# Fitting a minibinder to a DUF2442 domain

The surface covered by this 74-residue binder combined an acidic strand, flanking helices with hydrophobic side chains, and an exposed tyrosine. It belonged to a DUF2442 domain-containing protein from Pseudomonadota.

Target sequence: MFPDVIAVETLPDYCLLLTFANNEQKRFDMKPYLHATVFQPLKDPNIFNRAHVDYGTVAWSDDIDIAPETLYSLSV

Starting binder sequence: MRVIFVSFILEEMIESIAKRAIKILKDGRNEVIIVIYNPKEEDVEKFMKRLKELMDVSLEKEVKEGFVRVTIRR

The two are predicted to dock like this:
């Protein structure tokens, strides 16, 4: 099963430090996804640094988020 | 107001992602948008089928270069 995200911290170079509901802590590199149209606003560090947990996802706004299933699967 | 999830869908993810989308709609949002990165068409179809099984929703699919966007409306 795919755990929800319960905490997120931003790290340098568009990286996220994620804590999942199963108590795992993982790092996610956002750089490969910044070319996608939906994520292009995150290139601005002031927007990227707004990362927060919403419905178990990581969200930056009402229109920008990533599913915990994706984050758990691709984080290291 | 929209909620957008970017997902790499494997078959084992379909249930979890579908249930989350439906929960958001039941919590009062009018639509949820799922962006599926580099999907297999069969996984998209299974996902859309599962959504309709969980709740009577309207679905719109848009195929783009590198992703599929599924809009889910209550």
């Amino acid at each position: 099963m795919f755990p929800d995200v319960i905490a997120v911290e931003t790290l340098p170079d568009y990286c996220l430090l994620l804590t999942f509901a199963n108590n795992e802590q993982k790092r996610f590199d956002m750089k490969p996804y910044l070319h996608a149209t939906v994520f292009q606003p995150l290139k601005d560090p002031n927007i990227f640094n707004r990362a927060h947990v919403d419905y178990g996802t990581v969200a930056w706004s009402d229109d920008i988020d990533i599913a915990p299933e994706t984050l758990y699967s691709l984080s290291v | 107001m929209r909620v957008i999830f970017v997902s790499f869908i494997l078959e084992e993810m379909i249930e979890s992602i579908a249930k989350r989308a439906i929960k958001i709609l039941k919590d009062g949002r009018n639509e949820v948008i799922i962006v599926i990165y580099n999907p297999k068409e069969e996984d998209v179809e299974k996902f859309m089928k599962r959504l309709k099984e969980l709740m009577d929703v309207s679905l719109e699919k848009e195929v783009k270069e590198g992703f599929v966007r599924v809009t889910i409306r209550r």

The binder's first strand lay against target F39, D63, D65 and A67, and the following loop hydrogen bonded to target T70. Its first helix ran from target F2 and E69 to Y55. All structures and binding outcomes described here were computed rather than measured.

Each variant was compared with the working design, the best found up to that point. Mutated positions always belong to the binder.

## I to M at position 4, E to W at 12, R to Y at 20

These mutations were computed to be unfavorable, and the variant had no dependable placement on the target. Binder I4 had rested against target D63, while E12 only grazed target F2. Binder R20 had formed salt bridges with target D4 and E69, which a neutral tyrosine could not replace, though its share of the loss was not isolated.

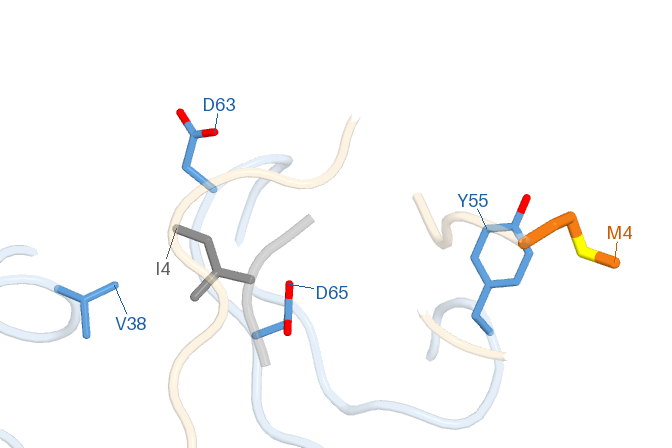
I to M at position 4, overlaid on the earlier pose near target D63 and D65, with the old side chain gray, the new one orange and target residues blue. These views use one predicted model apiece and draw its polar contacts as dashes; some don't hold up in repeat predictions, and the text doesn't count them.

## Y to K at position 37, R to K at 50

This pair was computed to be strongly favorable and became the working design. Neither position, in the second strand and second helix respectively, held a steady target contact before or after. Binder S7 gained packing against target T70, and R20 now paired with target D65, but the contacts did not explain so large a gain.

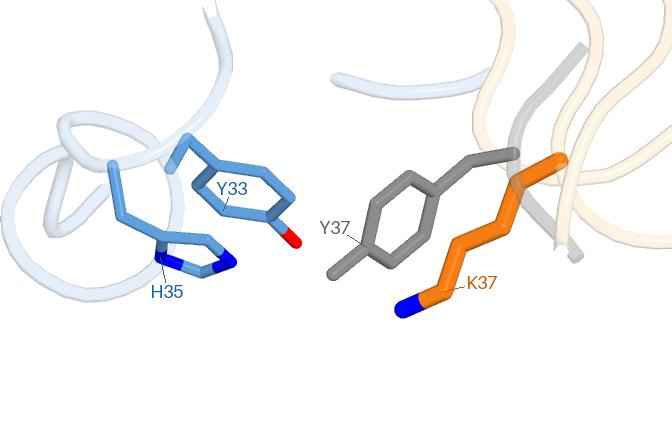
Y to K at position 37, with target Y33 and H35.

## R to L at position 20, I to M at 24, R to N at 29

The variant was computed to be strongly unfavorable, with no reliable pose. Binder R20 and I24 had packed on target Y55 from the first helix. R20 and the loop residue R29 had also formed salt bridges with target D65 and D63, respectively, so removing both charges plausibly weakened the match to the acidic strand.

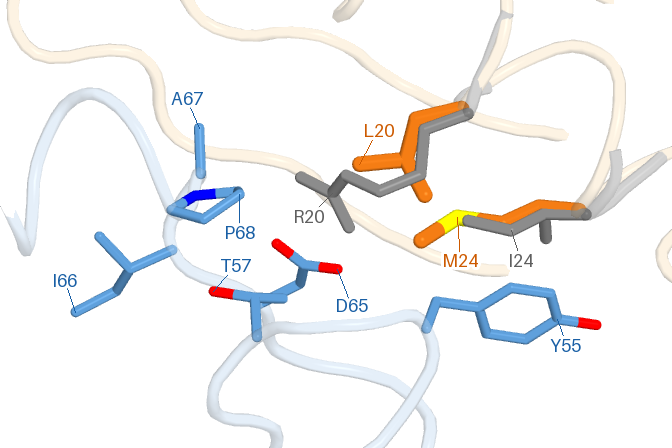
R to L at position 20 and I to M at 24, overlaid on the earlier pose near target Y55 and D65.

## V to A at position 3, R to K at 20, K to A at 23

Together these were computed to be highly unfavorable, leaving the binder's placement uncertain. Binder V3 had packed on target V38 and K23 on target Y55, surfaces that alanine would cover less well. Lysine kept the charge at position 20 but lacked arginine's flat, multiply hydrogen-bonding tip.

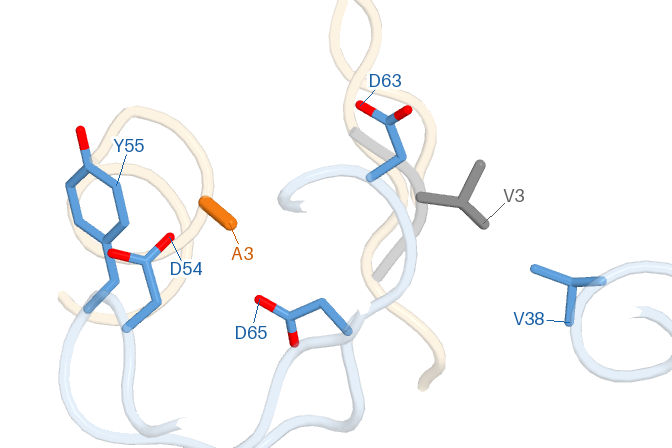
V to A at position 3, overlaid on the earlier pose near target V38, D63 and D65.

## I to K at position 17, R to Q at 20

This combination was also computed to be strongly unfavorable, and no convincing complex emerged. Binder I17 had only brushed target E69. Glutamine could not keep R20's salt bridge to target D65, and a new positive charge one helical turn away apparently did not compensate.

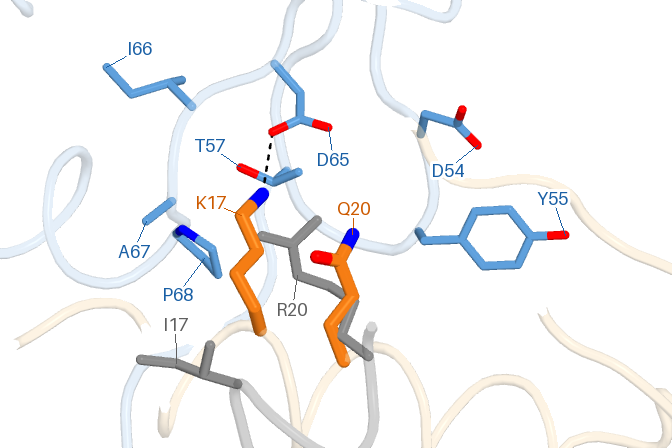
R to Q at position 20 and I to K at 17, with target Y55, D65 and P68.

## R to Y at position 2, I to S at 17, D to R at 27

The change was computed to be very unfavorable and gave no trustworthy pose. Binder R2, in the first strand, had formed salt bridges with target D54 and D65, while D27 hydrogen bonded to target Y55. Losing either polar anchor seemed a likelier cause than losing I17's marginal contact.

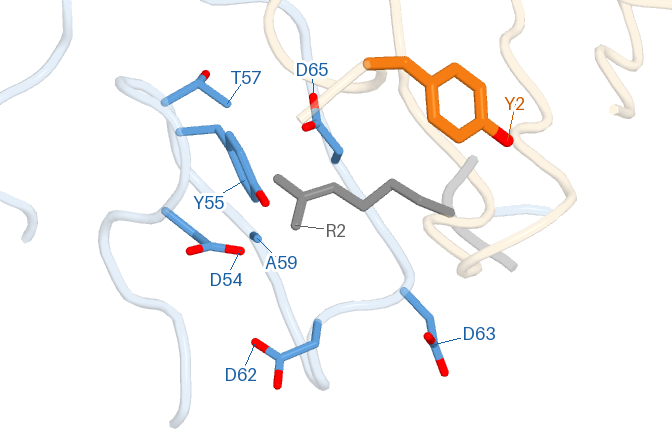
R to Y at position 2, overlaid on the earlier pose near target D54, D63 and D65.

## S to G at position 7, R to S at 20

These two mutations were computed to be strongly unfavorable, with the binding mode unresolved. Binder S7 had packed on target T70 and bonded to it through the backbone, a bond glycine could still offer. Serine at position 20 was uncharged and probably too short to reach target Y55 or D65.

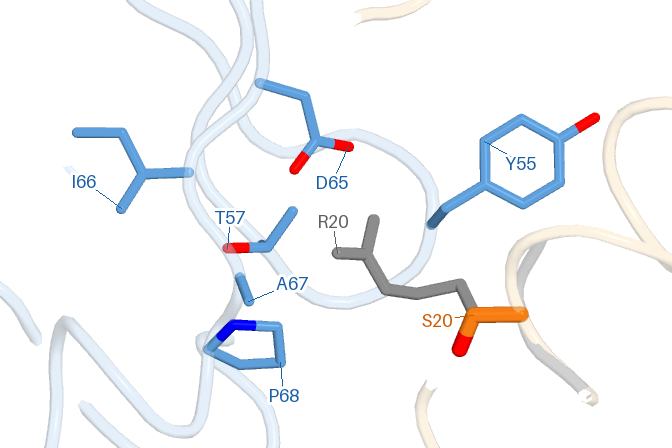
R to S at position 20, overlaid on the earlier pose near target Y55 and D65.

## R to H at position 2, V to L at 3, I to N at 4

Rewriting this stretch of strand was computed to be highly unfavorable, and the pose shifted. Binder H2 hydrogen bonded to target D63 but lacked R2's salt bridges. Binder N4 took over V3's packing on target V38 and its backbone pairing with target D65, while F5 lost its pairing with target D65 and A67. The strand appeared to have slipped out of register, which new contacts with target F2, E69 and L74 did not offset.

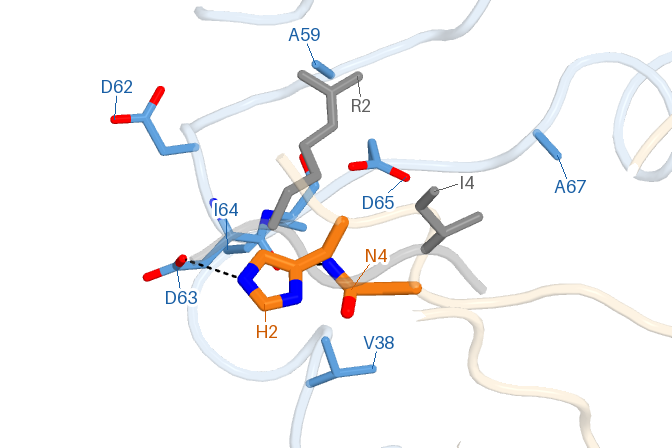
R to H at position 2 and I to N at 4, with target V38, D63 and D65.

## F to E at position 5, V to A at 6

The pair was computed to be strongly unfavorable, and the binder found no well-defined position. Binder F5 had packed among target Y33, F39 and I66, whereas V6 only skimmed target A67 and T70. A charged glutamate was probably a poor match for that hydrophobic patch.

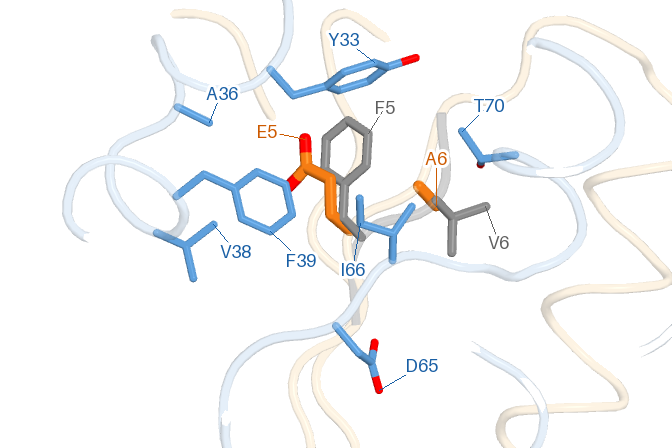
F to E at position 5 and V to A at 6, with target Y33, F39, I66 and T70.

## F to I at position 5, E to I at 12, I to H at 17

This variant, too, was computed to be very unfavorable, without a dependable pose. Isoleucine kept position 5 hydrophobic but offered no ring to target Y33 and F39. The helix mutations, which replaced E12's packing on target M1 and I17's faint contact with target E69, may also have contributed.

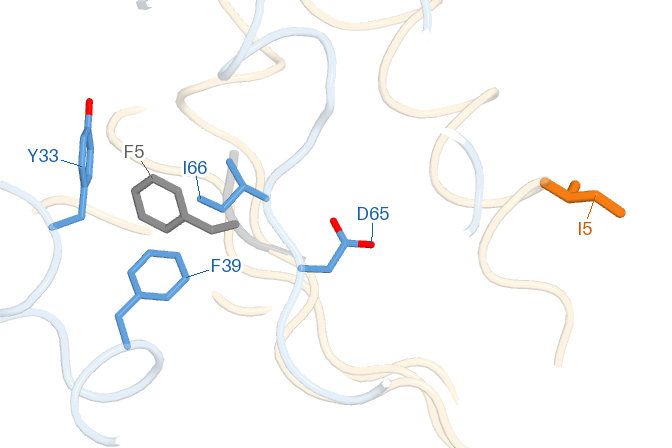
F to I at position 5, overlaid on the earlier pose near target Y33, F39 and I66.

## M to S at position 1, F to W at 5

These mutations were computed to be strongly unfavorable, and the complex became uncertain. Binder M1 had hardly met target D63, making position 5 the likelier cause. Tryptophan was aromatic, but its larger ring system may not have fitted where phenylalanine had.

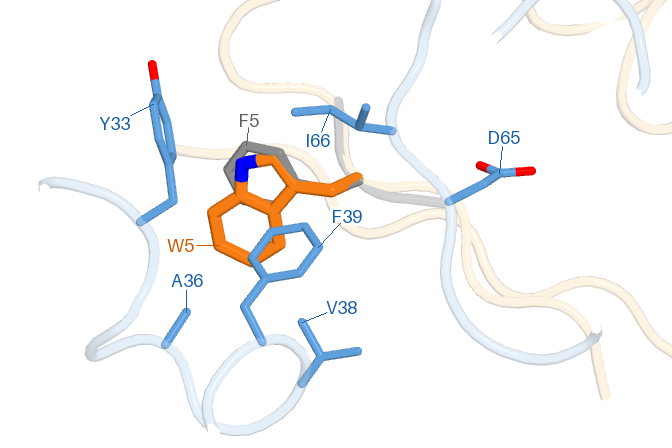
F to W at position 5, with target Y33, F39 and I66.

## V to F at position 3, F to M at 5

Both together were computed to be highly unfavorable, with no credible placement. Phenylalanine added bulk where binder V3 had met target V38, and flexible methionine replaced the ring against target Y33, F39 and I66. The results so far suggested that shape mattered at position 5 as well as hydrophobicity.

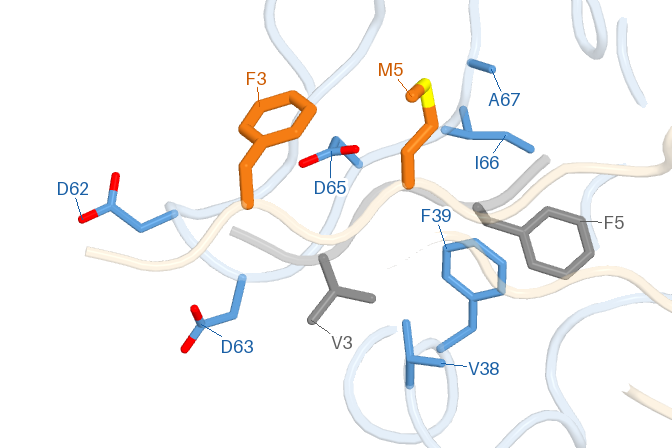
F to M at position 5 and V to F at 3, with target V38, F39 and I66.

## M to G at position 1, S to G at 7, K to M at 23

This set was computed to be strongly favorable and became the working design. Binder G1 still only grazed target D63, G7 kept the backbone bond to target T70 but lost the packing, and M23 lay on target Y55 as lysine had. Methionine may have suited that ring better, but the contacts did not account for the gain, and no mutation was isolated. Glycine's tolerance here pointed to position 20 as the problem when G7 was paired with S20.

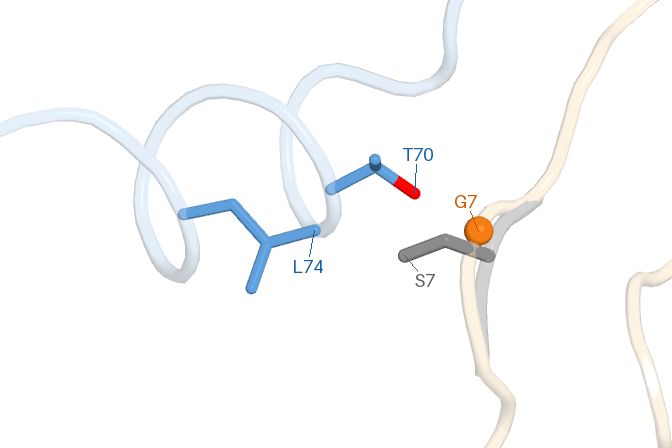
S to G at position 7, with target T70 and L74.

## V to A at position 6, D to A at 27

The two alanines were computed to be strongly unfavorable, leaving no reliable pose. Alanine could not reproduce binder D27's side-chain hydrogen bond to target Y55. Binder V6 had made little target contact, but both variants carrying A6 fared badly, so it could not be dismissed.

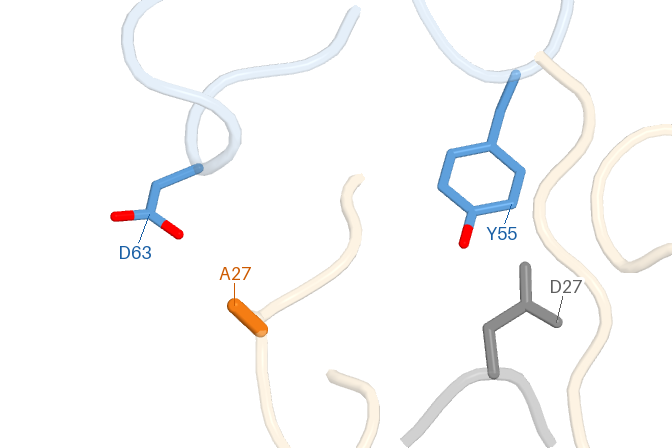
D to A at position 27, overlaid on the earlier pose near target Y55 and D63.

## V to L at position 6, I to M at 17, R to F at 29

The combination was computed to be very unfavorable. Binder L6 only brushed target T70, M17 gained a backbone hydrogen bond with target E69, and F29 packed on target Y55 in place of R29's bonds to target D62 and D63. Binder R20 gained salt bridges with target D4 and E69, but V3 lost its packing on target V38 and its pairing with D63. Loosening that end of the strand apparently outweighed the gains.

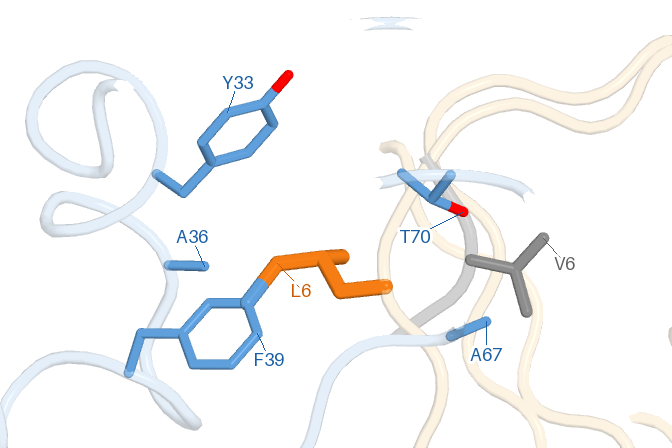
V to L at position 6, with target F39, A67 and T70.

## R to N at position 2, E to V at 12, R to I at 20

These mutations were computed to be strongly unfavorable, and the binder's position was again unresolved. Binder E12 had packed on target F2. Neutral replacements for R2 and R20 removed both salt bridges to target D65 and one to target D54, a likely reason for the loss.

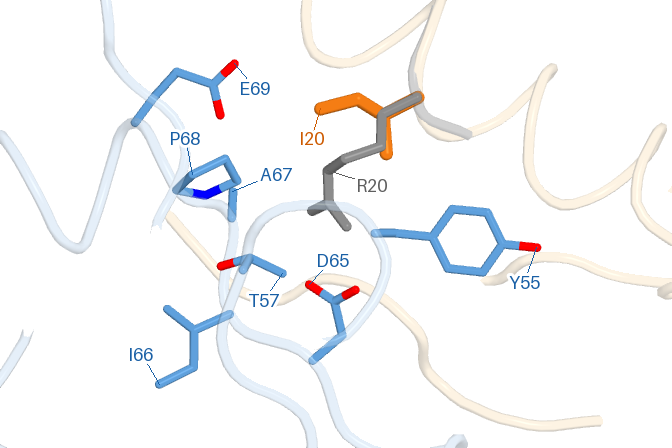
R to I at position 20, overlaid on the earlier pose near target Y55, D65 and P68.

## The resulting design and its interface

The best design carried G1, G7, M23, K37 and K50. It was computed to be far more favorable than the start, with a confidently predicted interface.

Final binder sequence: GRVIFVGFILEEMIESIAKRAIMILKDGRNEVIIVIKNPKEEDVEKFMKKLKELMDVSLEKEVKEGFVRVTIRR

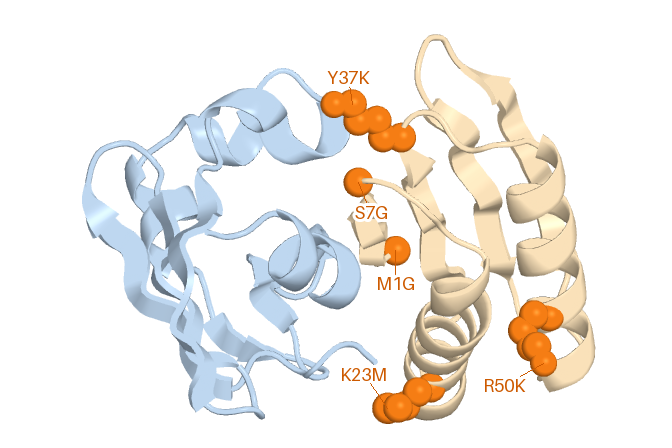
The whole final complex, with the target pale blue, the binder pale orange and side chains that differ from the start as orange spheres.

The predictions favored a binder strand paired with the backbone of target D63, D65 and A67, with valine at position 3 against target V38 and phenylalanine at 5 against target Y33, F39 and I66. They favored arginines at binder positions 2, 20 and 29 to meet target D54, D63 and D65. Binder M23 and I24 supplied hydrophobic cover for target Y55, and D27 a hydrogen bond. At the other end, the backbone of binder G7 bonded to target T70, F8 packed on target S73 and L74, and E12, M13 and S16 covered target F2 and E69.

The changes to avoid, according to the predictions, were replacing those arginines, F5 or D27, and disturbing the strand's register. Because mutations always came in groups, each single-position preference remained an inference.